# Shaping a minibinder for a pectinesterase inhibitor domain

The target, a pectinesterase inhibitor domain-containing protein from fabids: MSSSPWLNILLLPILVASLFTNPMSDNEIQEKINYVCRQMEEFGFCNQTFNENLKSTTTDYVGLTQITIEQAITNSTNTHAFVQQLLESATSEPLRNALIECKNAYSTVVQSFHEAMKYFEQKEYSSMVKSEMVAPRAQSDCSSRFSISPYRKNPLADRNREMRIIIAMAIVTGHQLDVYTNQNMISFYLSFS

The starting design, a 63-residue minibinder: MDFKNMSDEEVDKLMEEADNAWDDFQKKNDDDDDDDDDDEDEERKAKELMLLAAIAWARSPRR

This is the structural model for those sequences.
């Protein structure tokens, strides 16, 4: 009497339609975060970095890209300052030489992400990603200075690991923004032809 | 692709190939009609190569 199969059938299309039309921004942004972070060396650090910096207006790859560039600038600037602080007390010539190389490398990373921010603000997303691609080589110049000293603790190990992940986050996220933007422009032009 | 077994030279070559592919796309875009299907495929391939190079770099054990 009360439990009609027809009633359940009618409710299922309404539920499905709600899923397709529901602007579930939290789930949608987390799915984008998951897509980026499963490509990273450490999913957890990537996911935490995004989620700690989300704003209520962060709903798409534009907002996620902004987070990655700001975090890259912050992390690289802080590490550059830390290296300069270490140089003030380092007396071993091999350590000093490694720290000088890392200071120069991190200065390059800082500048590359400032340039990326400029292109991001201009919505020049291909140029933005190209600017970010300067950072991998510079980061490797620093990291490689410590790989040939197997018995000494690397004072930059954690910072270099985190910087590597943030650089990759920025490039992968920026690539998604670039692809999404170009696909919409191509579809728009083809719609009028 | 096994990113953990790529040598530094292989990663550097992949990065160079990505740069060259992007530069070739940018130069062609200045001279040619952008509506060509081959141009769209070349653009996509260059950008995908750039992404692959970045991931290979990030996951290489030389870090």
């Amino acid at each position: 009497m009360s439990s009609s199969p027809w009633l359940n059938i009618l409710l299922l299309p309404i539920l499905v339609a709600s899923l397709f039309t529901n602007p579930m921004s939290d789930n949608e942004i987390q799915e984008k975060i998951n897509y980026v972070c499963r490509q990273m060396e450490e999913f957890g650090f990537c996911n935490q970095t995004f989620n700690e910096n989300l704003k209520s207006t962060t709903t798409d790859y534009v907002g996620l890209t902004q987070i990655t560039i700001e975090q890259a600038i912050t992390n690289s600037t802080n590490t550059h300052a830390f290296v300069q602080q270490l140089l003030e007390s380092a007396t071993s010539e091999p350590l000093r030489n490694a720290l000088i190389e890392c200071k120069n490398a991190y200065s390059t990373v800082v500048q590359s992400f400032h340039e990326a921010m400029k292109y991001f603000e201009q919505k020049e997303y291909s140029s933005m990603v190209k600017s970010e691609m300067v950072a991998p080589r510079a980061q490797s110049d620093c990291s490689s200075r410590f790989s040939i000293s197997p018995y000494r603790k690397n004072p930059l190990a954690d910072r270099n690991r985190e910087m590597r992940i943030i650089i990759a986050m920025a490039i992968v996220t920026g690539h998604q923004l670039d692809v999404y933007t170009n696909q919409n422009m191509i579809s728009f032009y083809l719609s009028f032809s | 692709m096994d990113f953990k077994n790529m040598s530094d030279e292989e990663v550097d070559k992949l990065m160079e190939e990505a740069d060259n592919a992007w530069d070739d796309f940018q130069k062609k875009n200045d001279d040619d009609d952008d509506d060509d299907d081959d141009d769209e495929d070349e653009e996509r391939k260059a950008k995908e190569l750039m992404l692959l190079a970045a991931i290979a770099w990030a996951r290489s054990p030389r870090r």

The site is mostly helical. It combines nonpolar target residues, including Met133, Pro136, Ile171 and Val172, with charged ones such as Lys130, Arg137, Arg164 and Asp178, and a loop bearing Met40 and Glu41. The binder meets it with two helices and a short tail. All structures and binding effects here are computed, and only experiments could confirm them.

## Mutant 1

How do Lys47Ser and Ala54Leu, both in the binder's second helix, affect the design?

Prediction: The mutant ranks far lower than the start. Lys47 hydrogen-bonds to target Ser126 and forms a salt bridge with Asp178, while Ala54 rests against target Ile171. The mutant cannot be placed reliably. Lost charge pairing or crowding by leucine could each be responsible.

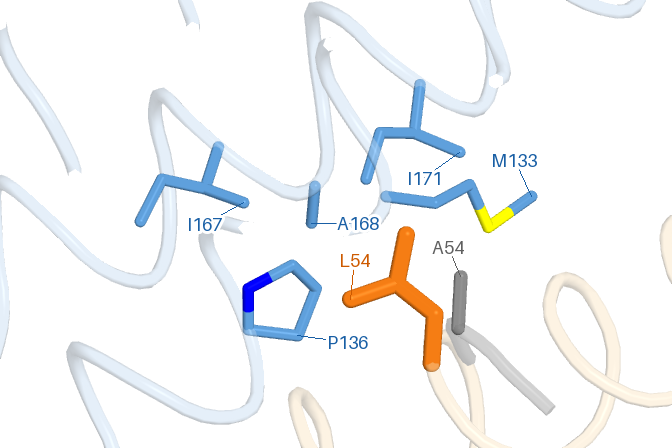
Ala54Leu near target Met133, Ala168 and Ile171, with the old side chain gray, the new one orange and target residues blue. In every panel, a dashed line is a polar contact in that particular model; the description keeps to bonds found in a majority of the models.

## Mutant 2

What follows from Glu48Asp in the second helix and Arg62His in the tail?

Prediction: The modelled interaction gets stronger, making this the running best. Glu48 only grazes target His175, whereas the shorter aspartate hydrogen-bonds to it. Arg62 brushes target Ser140, while histidine lies against target Arg164. Either new contact could account for the gain.

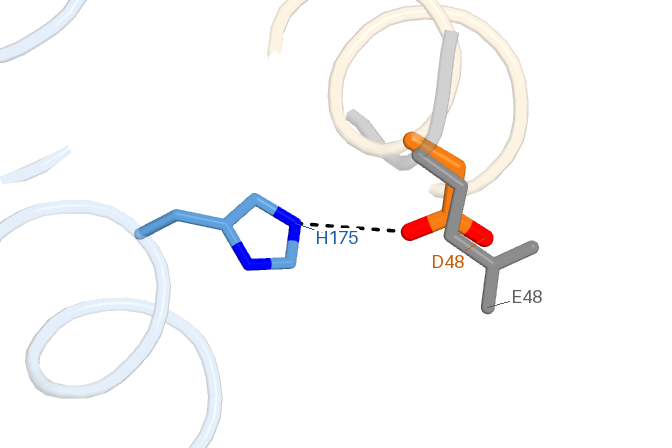
Glu48Asp beside target His175.

## Mutant 3

What does Asp19Ala do in the first helix?

Prediction: Predicted binding is reduced. Asp19 forms a salt bridge with target Lys130, and alanine, with no charge and little reach, holds no lasting contact. Binder Lys47 also stops packing against target Asp178. An acid seems useful opposite Lys130, and Asp19 stays.

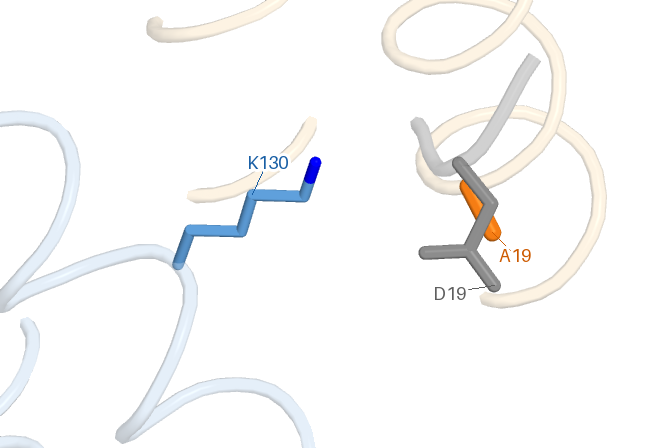
Asp19Ala opposite target Lys130.

## Mutant 4

How does the second helix respond to Ala53Leu?

Prediction: This mutant ranks far below the running best. Ala53 makes only glancing contact with target Met133, and with leucine no dependable binding arrangement emerges. A light contact need not mean spare room: the larger side chain probably crowds the methionine.

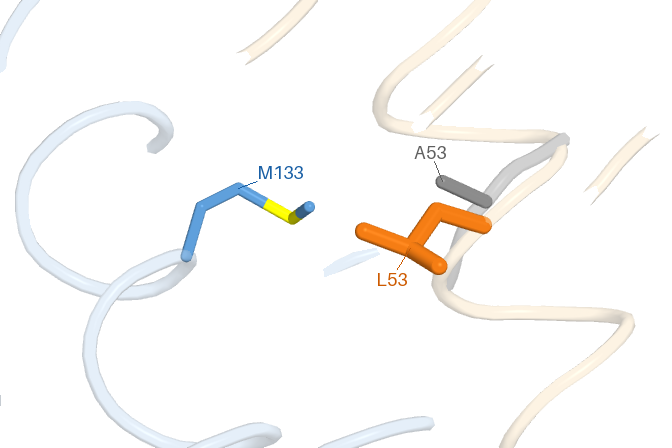
Ala53Leu next to target Met133.

## Mutant 5

What is the effect of Ala58Asn, late in the second helix?

Prediction: Predicted binding improves, and the mutant becomes the running best. Alanine merely skims target Glu41, Arg164 and Ala168. Asparagine hydrogen-bonds to the backbones of Glu41 and Arg164 and to the Glu41 side chain, and packs against Glu41 and Ala168. Its amide can both donate and accept hydrogen bonds, which likely suits this gap between loop and helix. Binder Ile55 also gains contact with target Gln39, though His62 loses its packing on Arg164.

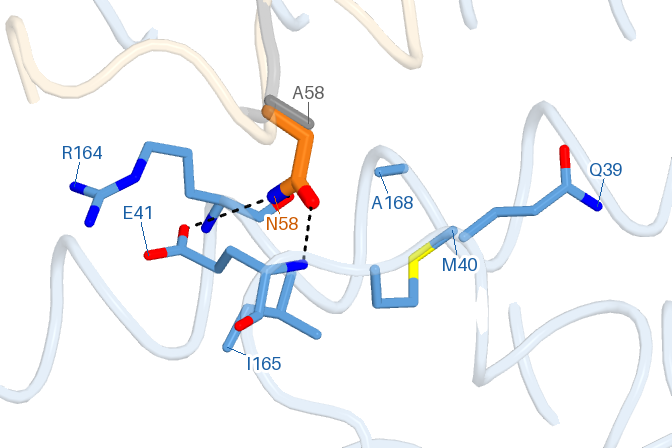
Ala58Asn among target Glu41, Arg164 and Ala168.

## Mutant 6

How do the neighbouring mutations Leu51Val and Leu52Met fare?

Prediction: The modelled interaction gets weaker, so both leucines stay. Leu51 covers target Val172 and His175, but the shorter valine reaches only His175. Position 52 has no persistent target contact with either residue. Binder Arg59 gains a hydrogen bond to the target's Met40 backbone, while Asn58 loses one to Glu41 and Lys47 loses packing on Asp178. Reduced coverage at 51 is a plausible cause, though it is not tested alone.

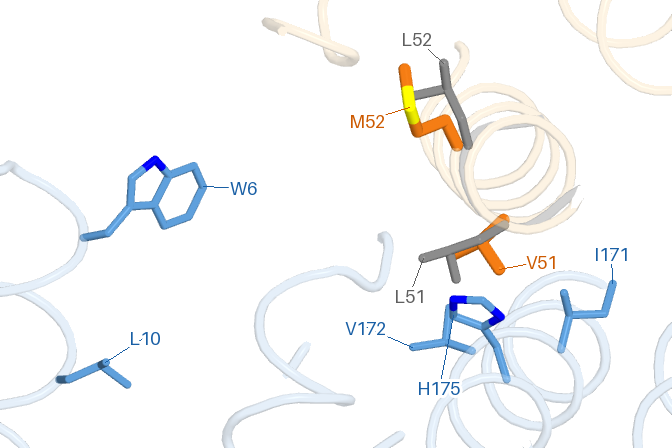
Leu51Val and Leu52Met, with target Ile171, Val172 and His175.

## Mutant 7

What happens with Trp22Lys in the first helix?

Prediction: The design drops far down the ranking. Trp22 lies against target Lys130, whose long hydrocarbon stem suits an aromatic ring. With lysine, the binder's position becomes uncertain, perhaps because the mutation removes that ring and sets two positive charges together.

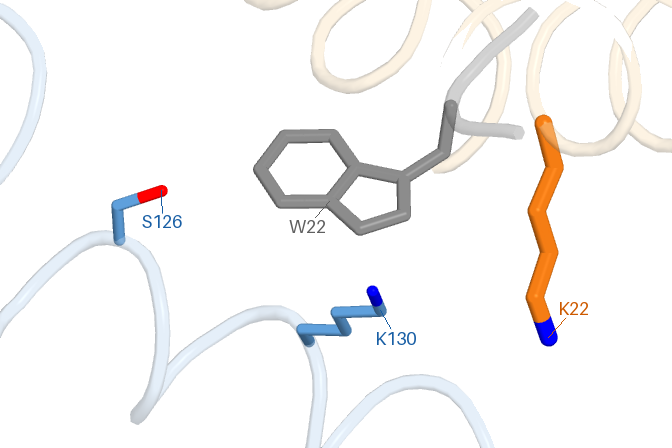
Trp22Lys near target Ser126 and Lys130.

## Mutant 8

And what about Trp22Phe at the same position?

Prediction: It ranks lower than the running best, though by less than the lysine mutant. Phenylalanine still leans on target Lys130, and binder Asp23 gains a salt bridge to that residue. The contacts do not explain the decline, but tryptophan's broader ring may cover the surface better. Trp22 is kept.

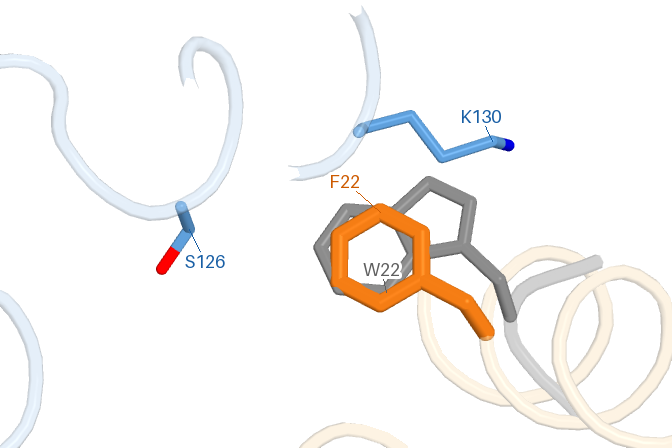
Trp22Phe near target Ser126 and Lys130.

## Mutant 9

Where do Met50Gly and Leu52Lys, in the second helix, leave the design?

Prediction: Predicted binding is reduced, and neither is carried forward. Met50 packs against target Lys130 and Met133, while glycine scarcely meets Met133 and tends to loosen helices. Position 52 again holds no contact. Binder Arg59 gains a hydrogen bond to the target's Met40 backbone, but the binder loses Asp19's salt bridge, Lys47's packing on Asp178 and Asp48's hydrogen bond. Removing methionine is the likelier cause.

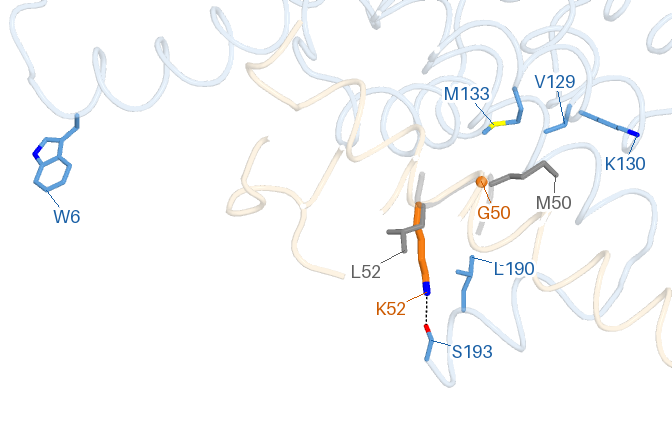
Met50Gly and Leu52Lys, with target Val129, Lys130 and Met133.

## Mutant 10

What comes of Arg59Glu and Arg63Trp, near the binder's C-terminus?

Prediction: The pair is far inferior to the running best. Both residues at 59 only brush the target around Gln39 to Glu41, but glutamate brings a negative charge near Glu41, and binder Asn58 loses a hydrogen bond there. Arg63's backbone hydrogen-bonds to target Arg164, whereas tryptophan just grazes Ser143 and Ser144. Charge repulsion and a displaced tail may both contribute.

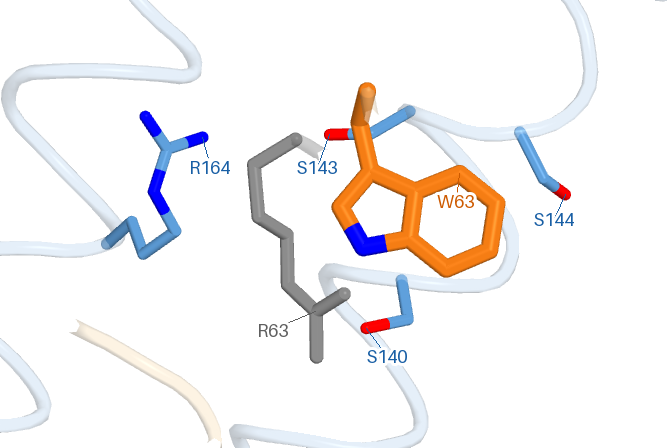
Arg63Trp near target Ser140, Ser143, Ser144 and Arg164.

## Mutant 11

How does Asn58Ser compare with the running best?

Prediction: The modelled interaction weakens. Asparagine's network with target Glu41, Arg164 and Ala168 gives way to a hydrogen bond from serine's own backbone to Arg164. Serine is polar but, like alanine, seems too short to span the gap. Asn58 stays.

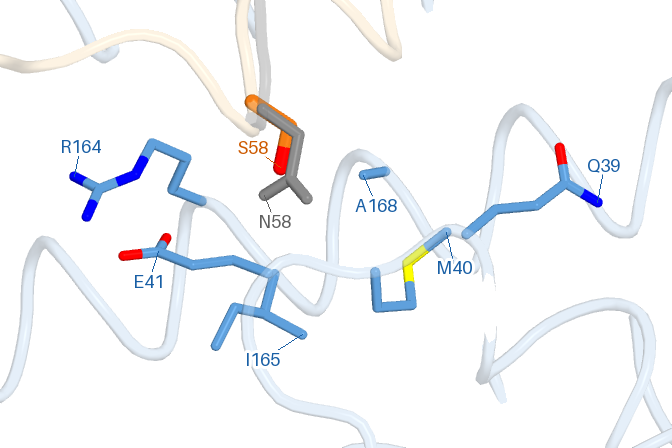
Asn58Ser among target Glu41, Arg164 and Ala168.

## Mutant 12

What do Ala54Tyr in the second helix and Arg63Ile in the tail do together?

Prediction: They rank far lower. Ala54 sits against target Ile171 and Arg63's backbone bonds to target Arg164, but the mutant yields no trustworthy complex. Tyrosine may be too bulky for the space at 54, although the tail mutation could also matter.

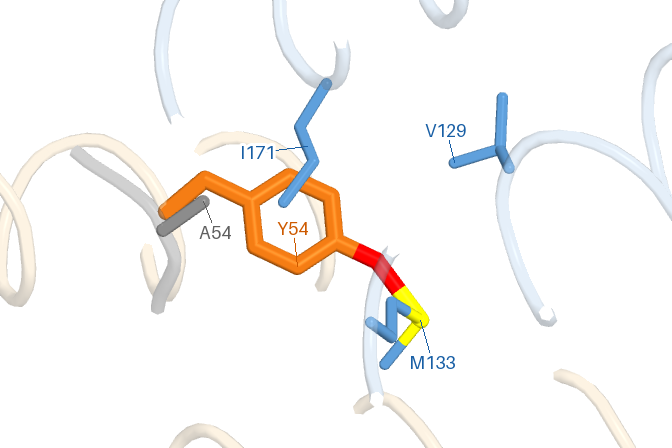
Ala54Tyr near target Val129, Met133 and Ile171.

## Mutant 13

How does Arg44Gln, in the second helix, change the picture?

Prediction: The mutant ranks higher and takes over as the running best. Arg44 has only a faint contact with target Gln183, and glutamine has no regular partner. Binder Lys47 and Asp48 even lose their hydrogen bonds to target Ser126 and His175. The contacts leave this gain unexplained.

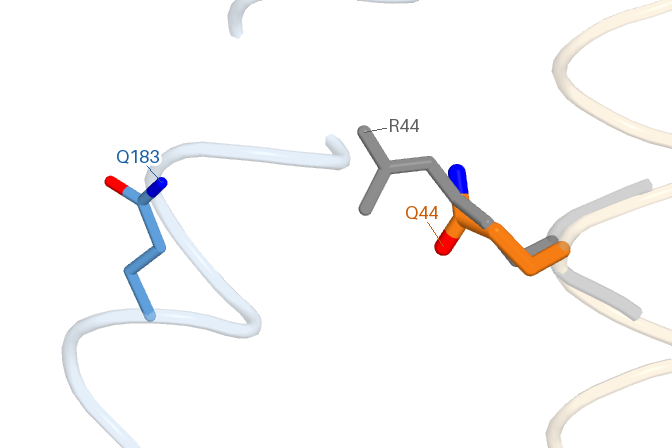
Arg44Gln near target Gln183.

## Mutant 14

What results from Asp12Glu and Lys27Ala, both in the first helix?

Prediction: Predicted binding is improved, and both mutations join the running best. Asp12 holds no target contact, but glutamate, one carbon longer, forms a salt bridge with target Arg137. Binder Asp19 now pairs with Arg137 too, while Met15 loses its packing on target Met133. Position 27 has no stable contact before or after. The new charge pairs are the likely benefit, though Lys27Ala may contribute.

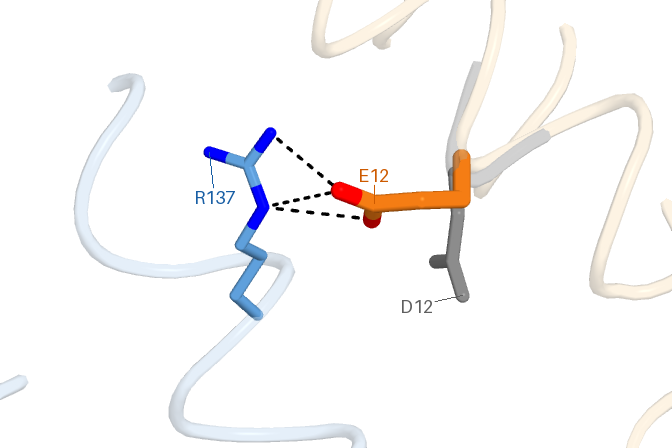
Asp12Glu opposite target Arg137.

## Mutant 15

How does Ala54Leu fare when paired with Arg63His?

Prediction: The modelled interaction gets much weaker. Leucine adds target Ala168 to alanine's contact with Ile171, and position 63 shifts from grazing target Ser143 and Ser147 to grazing Ile148. Binder Asp23 gains a salt bridge with target Lys130, and Lys47 regains its bond to Ser126. However, Asp19 and Met50 lose their hold on Lys130, and Lys47 its packing on Asp178. Leucine may wedge the helix out of place, though the histidine's share is unknown.

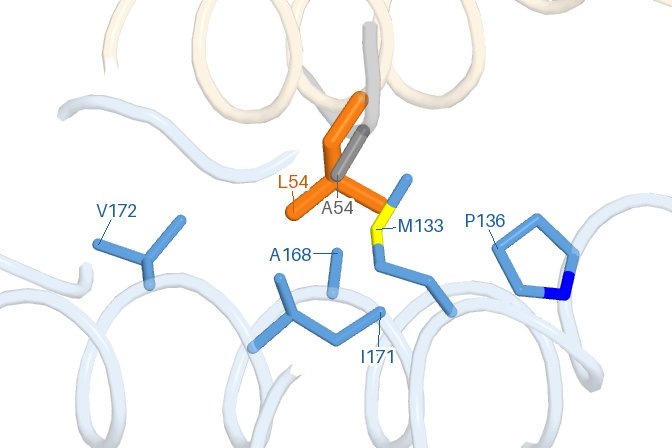
Ala54Leu near target Met133, Ala168 and Ile171.

## What this target wants from a binder

The overall best is mutant 14, which carries Asp12Glu, Lys27Ala, Arg44Gln, Glu48Asp, Ala58Asn and Arg62His. It ranks far above the start, with a confidently predicted interface.

Its sequence: MDFKNMSDEEVEKLMEEADNAWDDFQAKNDDDDDDDDDDEDEEQKAKDLMLLAAIAWNRSPHR

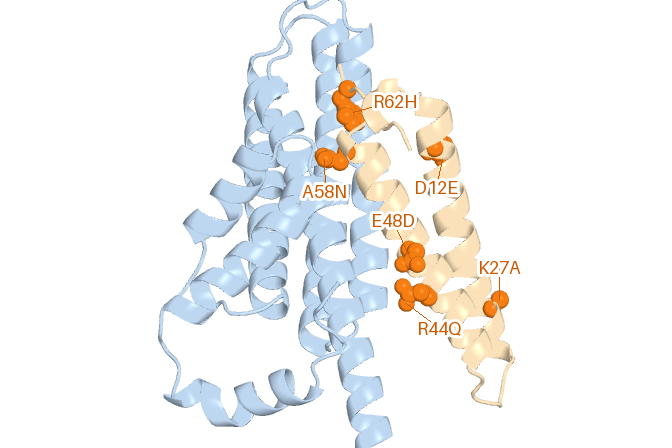
The final complex, with the target pale blue, the binder pale orange and side chains that differ from the start as orange spheres.

On the binder's first helix, the predictions favor acids at 12 and 19, facing target Arg137 and Lys130, and a broad aromatic at 22, where tryptophan beats phenylalanine and lysine.

On the second helix, they favor long nonpolar side chains at 50 and 51, covering target Met133 and Val172, and small ones at 53 and 54. Of these, only position 53 is tested alone. At 58, asparagine outranks alanine and serine, apparently by linking target Glu41 and Arg164. Glutamine is preferred to arginine at 44, for no clear reason.

The final model also pairs binder Lys47 with target Asp178 and rests His62 against Arg164. Binder Trp57 packs against target Pro136, Gln139, Arg164 and Ile167, Met15 against Pro136, and Ile55 against Val172, though these three positions are never varied.

The predictions argue against bulk at 53 and 54, a positive charge at 22, removing the acid at 19 and shortening 58. More tentatively, they disfavor an acid at 59 and replacing Arg63, since those changes come only in pairs.